# Side-chain swaps in a minibinder against a Shewanella Hpt domain-containing protein

The target is an Hpt domain-containing protein from Shewanella, represented by this sequence: MTPIESVILDRNILISLIGDDPQEIADFQHQFIAQAQQSLKKLAMDFNQADFNGVKQEAHFLKTSAKAIGALQVSDILQSIEHAAIAHDKATTKSLILSLKHALQSLIGAIQQ

The starting design is a 66-residue minibinder: MKKLEKVFKEMKKYLIKQAIGSKLTKKFEKYFKNGDYERAIKFFEILSEDNFDKEEYIKLFRKLIQ

Co-folded model of the target and the binder:
């Protein structure tokens, strides 16, 4: 993995997709945060039920949105969750879901700056 | 043209398989309809999984808009 993949928020990515309207950017960012908080709950629930297909599908769903807003650290963790879930790697999946929680907290801080 | 539209529709289908949301899909369609092909390409580059099919779609699309 490269240092670029650990960027908390690359603001230029969303600008390159939808333009530089501050209100539209903020709307996409806030919509993502709400979606991500719901996805984190779903991931934890699916993991606790040993539903690795559910974990994979939810991580994949959220990853595309994370890429769009430039949340590259979150996106990288979600990709790792997908791979760990496909492998049925219980310990790695749990660790990555916890990492996702912390990365989302960092992202929220970065968006609010 | 019709060939460019066909390639675009395949690119859109590919993005939909990667679970982009309807709001982003509509932006992608709007860029193509308005002839903003460079933004449409950048959209596809950023949101697609990195693989051989992605690169082939981009290559074909760029060739057709020359």
């Amino acid at each position: 993995m490269t240092p670029i993949e650990s960027v908390i928020l690359d603001r230029n990515i969303l600008i390159s997709l939808i333009g530089d309207d501050p209100q539209e950017i903020a709307d996409f960012q806030h919509q993502f945060i709400a979606q991500a908080q719901q996805s984190l709950k779903k991931l934890a629930m699916d993991f606790n039920q040993a539903d690795f297909n559910g974990v994979k599908q939810e991580a994949h769903f959220l990853k595309t949105s994370a890429k769009a807003i430039g949340a590259l650290q979150v996106s990288d963790i979600l990709q790792s969750i997908e791979h760990a879930a496909i492998a049925h790697d219980k310990a790695t999946t749990k660790s990555l879901i916890l990492s996702l929680k912390h990365a989302l907290q960092s992202l929220i801080g970065a968006i609010q700056q | 043209m019709k060939k460019l539209e066909k390639v675009f529709k395949e690119m859109k289908k590919y993005l939909i398989k990667q679970a982009i949301g309807s709001k982003l899909t509509k932006k992608f369609e709007k860029y193509f309809k308005n002839g903003d092909y460079e933004r449409a390409i950048k959209f596809f580059e950023i949101l697609s999984e990195d693989n051989f099919d992605k690169e082939e779609y981009i290559k074909l699309f760029r060739k057709l808009i020359q």

The site is almost entirely helical. The target offers nonpolar side chains at L14, I15, L17, I18, F28, F32, F61, A68 and I69, polar or charged ones at S16, E24, Q31, Q35, H60, T64 and S65, and a loop residue, G19.

All structures and binding effects described here are model predictions, not experimental findings. The starting design cannot be placed reliably on the target. Each mutant is built on, and compared with, the best design so far, called the current lead.

## I20L

Predicted binding improves after I20L. The binder now takes a defined position, with L20, in its second helix, just grazing target T64. So light a contact hardly explains the gain, though moving the side-chain branch away from the backbone may ease the fit. This mutant becomes the current lead.

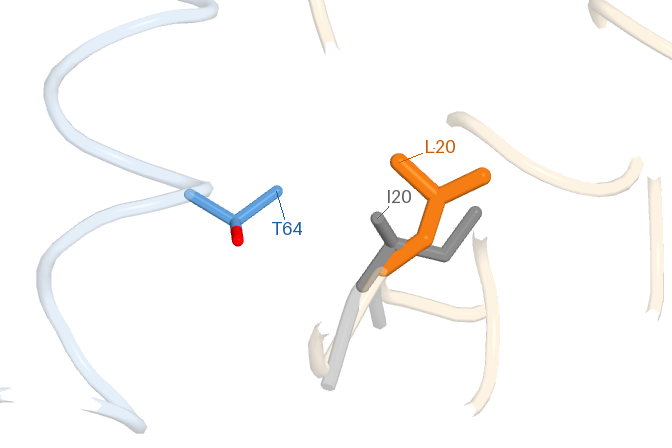
I20L beside target T64, with the old side chain in gray, the new one in orange and the target in blue. Each close-up shows one of several predicted models, with close polar atoms joined by dashes; the text follows the consensus of the predictions, so the two can differ.

## F43I

F43I raises the binder's predicted affinity. In the third helix, isoleucine rests against target L17 as phenylalanine did, but the whole binder shifts. Its L20 now meets target Q31, F32 and S65, while its Q18 loses a backbone hydrogen bond to target T64 and its L47 leaves target L17 and K67. The smaller side chain may permit a seating that buries L20 better. The swap is kept.

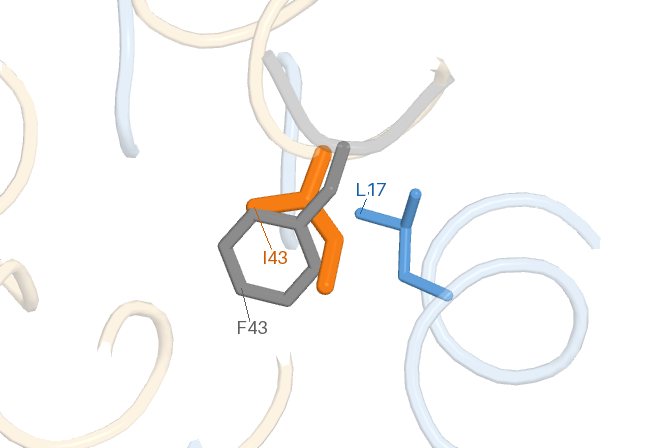
F43I beside target L17, with the old binder laid onto the new pose.

## K23Y, L24N and I46W

The computed effect of K23Y, L24N and I46W together is strongly negative. In the current lead, K23 lies against target F28 and Q31, L24 against target F28, and I46 against target L17 and A68. The mutant has no dependable placement. Added bulk or lost nonpolar surface could be responsible, but the swaps cannot be judged separately, and none is kept.

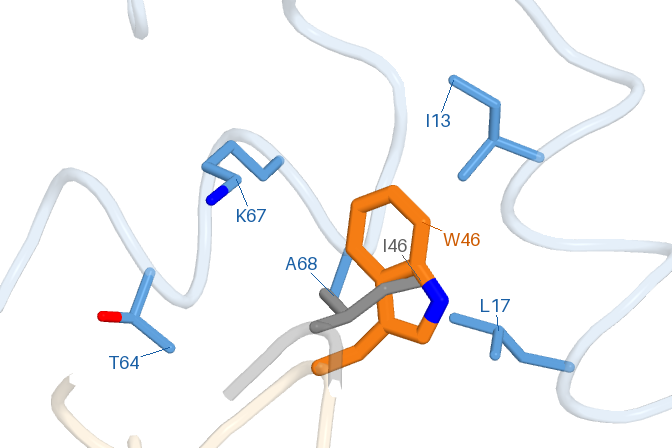
I46W with target I13, L17, T64, K67 and A68.

## L20N

Modelled binding deteriorates sharply after L20N. Leucine nestles against target Q31, F32 and S65, whereas the asparagine mutant finds no settled position. The two residues are similar in size, which suggests that the cost lies in burying a polar amide beside an aromatic ring. Leucine stays.

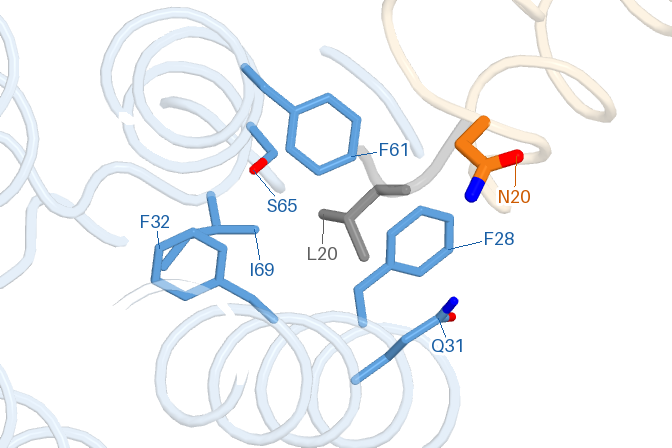
L20N laid onto the earlier design's pose, with target F28, Q31, F32, F61, S65 and I69.

## L15I

L15I leaves expected affinity about unchanged. Neither side chain makes lasting contact with the target from this binder loop, consistent with a tolerated swap away from the interface. The current lead stands.

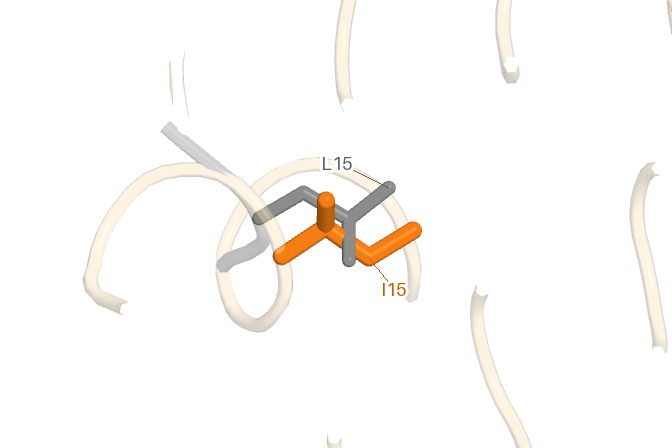
L15I, with no target residue close enough to draw.

## K42V

The effect of K42V on predicted binding is strongly negative. Lysine extends from the third helix across target S16 and L17; with valine, the binder's placement becomes uncertain. Valine is short, uncharged and less comfortable in a helix, any of which might matter. The swap is dropped.

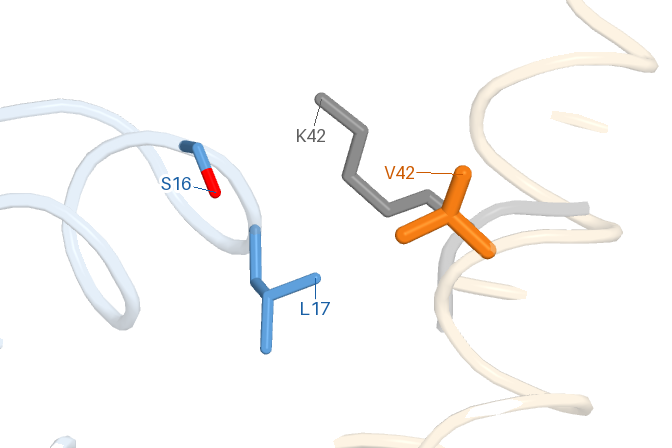
K42V beside target S16 and L17.

## K42Y

Computed binding weakens after K42Y. Tyrosine still covers target S16 and L17, so the contacts alone do not explain the loss. Taken with valine, it suggests that reach helps, while flexibility or positive charge adds something further. Lysine is retained.

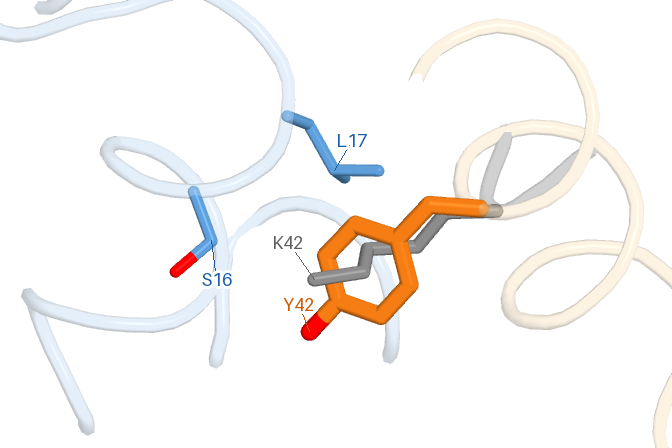
K42Y beside target S16 and L17.

## I46S

I46S lowers predicted affinity. Isoleucine spans target L17 and A68, but serine reaches only L17, and binder I43 loses its own contact with that leucine. Backbone hydrogen bonds appear from binder A19 and L20 to target S65, and binder K23 meets target D27, yet these apparently cannot replace the lost nonpolar packing. Isoleucine stays.

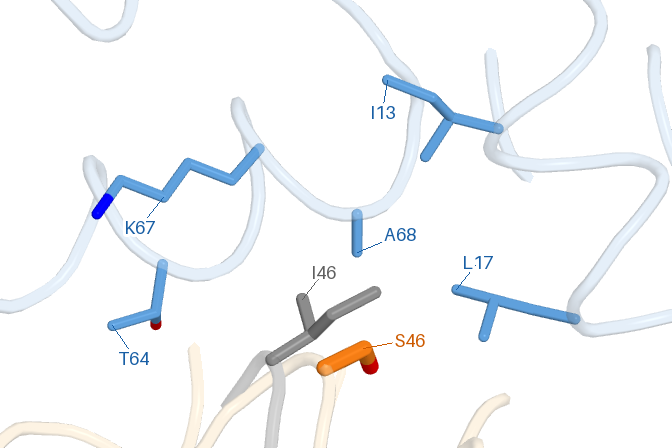
I46S with target I13, L17, T64, K67 and A68.

## L24F

The modelled effect of L24F on binding is strongly positive. Leucine meets only target F28, while phenylalanine also reaches target L14 and A68. The larger ring probably fills a nonpolar hollow between the target's helices. Nearby, binder K23 gains contact with target D27, and binder L20 leaves target S65. This mutant becomes the current lead.

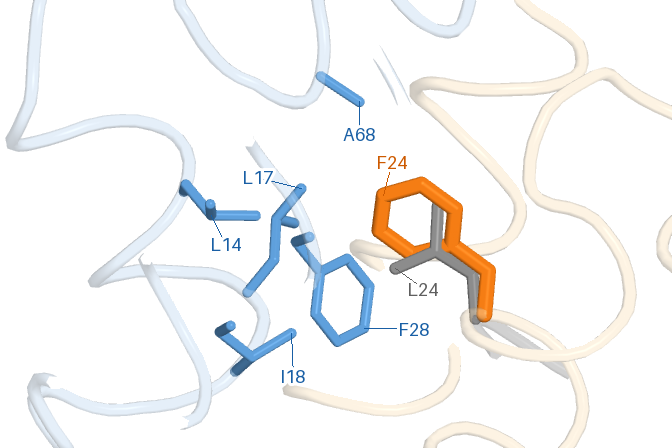
L24F with target L14, L17, I18, F28 and A68.

## Q18G, K23L and Y31A

Predicted binding improves after Q18G, K23L and Y31A. Glycine gives up glancing contacts with target F61 and T64. Leucine keeps lysine's contacts with target F28 and Q31 but not D27, and alanine loses tyrosine's hydrogen bond to the backbone of target L17.

Elsewhere, binder I16 gains target T64, binder F24 gains target L17, and binder A19 moves from target F61 to Q31. Binder L47 and E49 part from target T64 and K67, respectively. Leucine may suit the aromatic surface better than lysine, but no single swap can be credited. All three are carried forward.

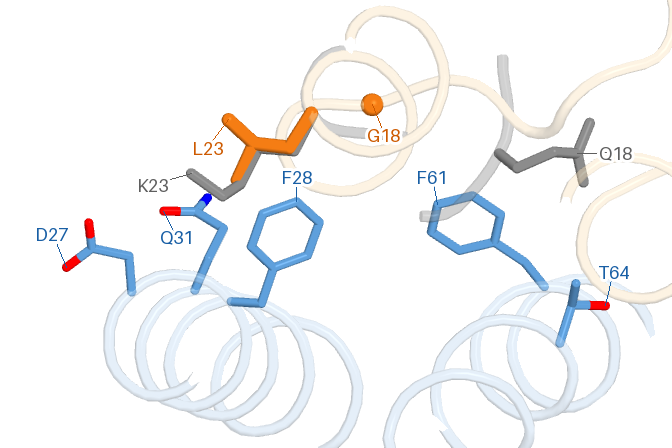
K23L and Q18G with target D27, F28, Q31, F61 and T64.

## L20S

L20S greatly lowers expected affinity. Serine forms a hydrogen bond to target Q35 but forfeits leucine's packing against target F28, Q31 and F32, and binder A19 also loses target Q31. As with asparagine, a polar group seems a poor substitute for hydrocarbon here. The swap is discarded.

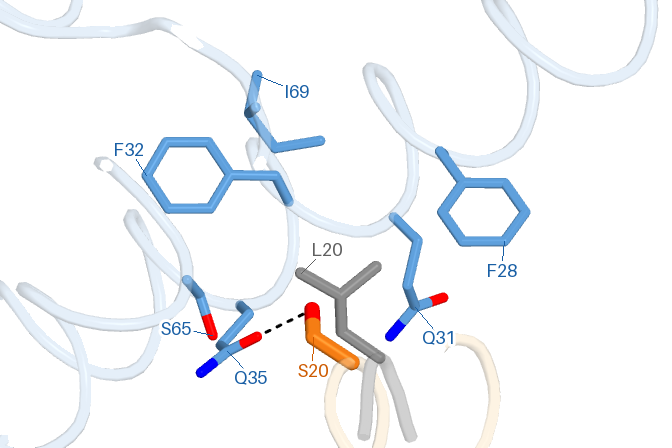
L20S with target F28, Q31, F32, Q35, S65 and I69.

## K42R

The predicted effect of K42R is roughly neutral. Arginine keeps lysine's contact with target L17, though not with S16. Unlike valine and tyrosine, it preserves a long, flexible, positively charged side chain, which may be why it is tolerated. The current lead keeps lysine.

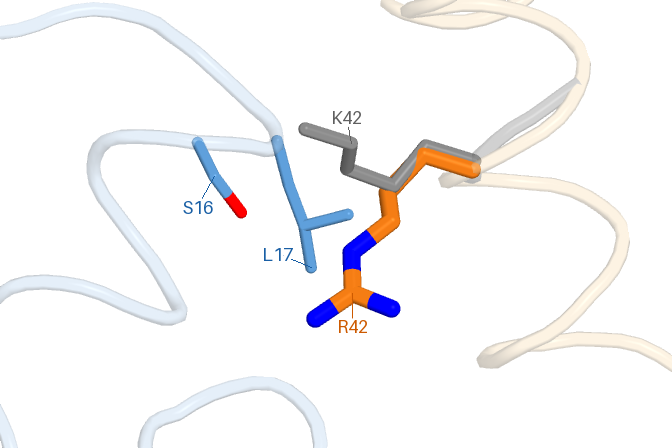
K42R beside target S16 and L17.

## V7A, I16E and K42R

Modelled binding deteriorates after V7A, I16E and K42R. Binder position 7 stays clear of the target, glutamate loses isoleucine's contact with target T64, and arginine lies along target S16 and L17, adding a hydrogen bond to the S16 backbone. Binder A19 trades target Q31 for F61 and L62, with a hydrogen bond between its backbone and that of F61. Binder L20 loses target F28, and binder F24 loses target L17.

Since K42R alone is about neutral, I16E is a plausible cause, but V7A or the combination cannot be excluded. None is kept.

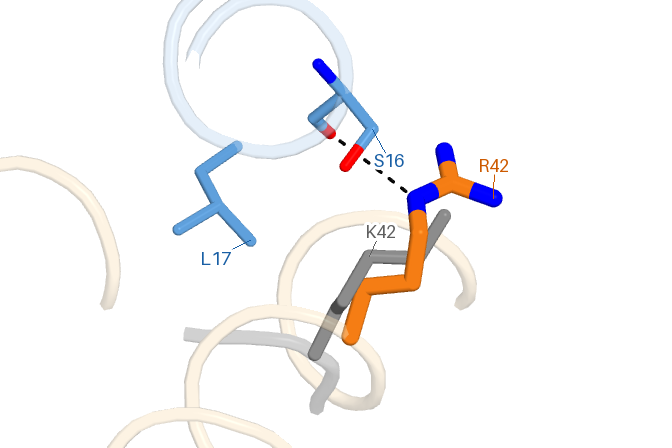
K42R in the triple mutant, beside target S16 and L17.

## K59E

K59E keeps computed affinity about the same. Neither residue engages the target from the binder's fourth helix, so the charge reversal is probably too remote to matter. It is not adopted.

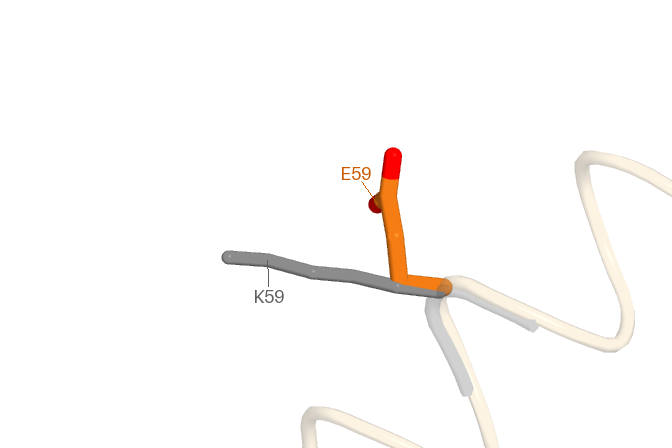
K59E, with no target residue near enough to show.

## S48G

The expected effect of S48G on binding is essentially neutral. This binder loop position has no persistent target contact before or after, and any added backbone freedom appears harmless. The current lead is unchanged.

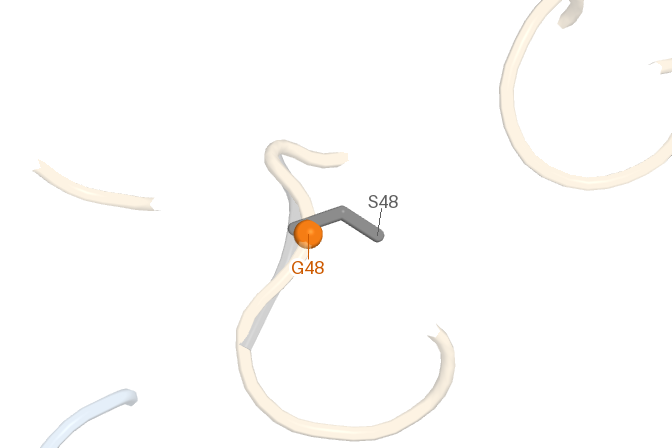
S48G, with no target residue within drawing distance.

## L47Y

Predicted binding declines after L47Y. Tyrosine keeps leucine's contact with target A68, adds target T64 and S65, and forms a hydrogen bond to that serine. However, binder A19 and L20 both lose target Q31, suggesting that extra bulk on the third helix unsettles the second. Leucine stays.

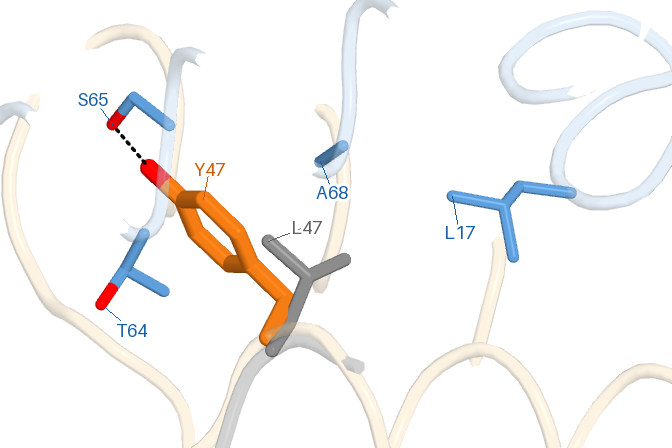
L47Y with target L17, T64, S65 and A68.

## K17D

K17D lowers modelled affinity. In this binder loop, lysine and aspartate alike only brush target F61, so direct contacts do not explain the result. Binder A19 loses target Q31, perhaps because the swap alters the loop leading into the second helix. The swap is dropped.

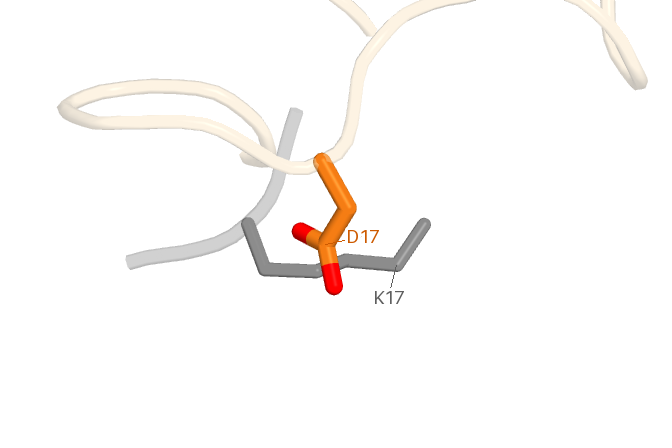
K17D, with no target residue close enough to draw.

## The final design

The best design carries Q18G, I20L, K23L, L24F, Y31A and F43I. It has a confidently modelled interface and is predicted to bind far better than the start.

Its sequence is: MKKLEKVFKEMKKYLIKGALGSLFTKKFEKAFKNGDYERAIKIFEILSEDNFDKEEYIKLFRKLIQ

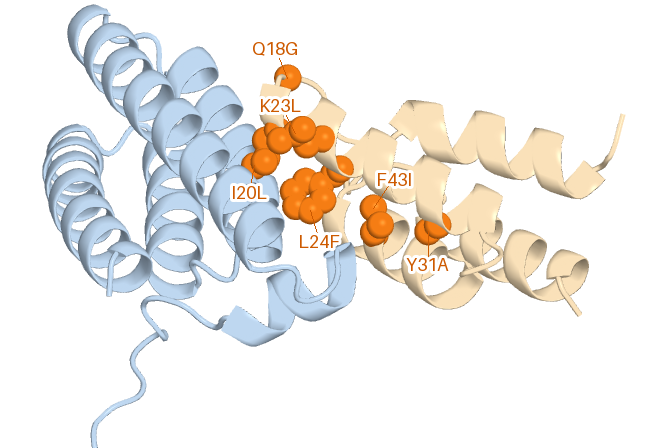
The final complex, with the target in pale blue, the binder in pale orange and side chains that differ from the start as orange spheres.

## What this target wants from a binder

The predictions favor a largely nonpolar face formed by the binder's second and third helices. On the second, they favor leucine at 20 against target F28, Q31 and F32, and phenylalanine at 24 among target L14, L17, I18, F28 and A68, with binder A19 and L23 alongside. On the third, medium-sized aliphatic residues at 43, 46 and 47 together cover target L17 and A68.

Long, positively charged side chains border this face, with lysine or arginine favored at binder position 42. Binder K27 lies against target I18 and F28 and forms a salt bridge with target E24, while binder R39 rests on target L17 and forms a hydrogen bond to the target's S16 backbone, although neither is tested by a swap.

The predictions disfavor small polar residues at binder positions 20 and 46, valine or tyrosine at 42, phenylalanine at 43, tyrosine at 47 and aspartate at 17, and possibly glutamate at 16. Across these mutants, they favor preserving the nonpolar packing over adding hydrogen bonds at its expense.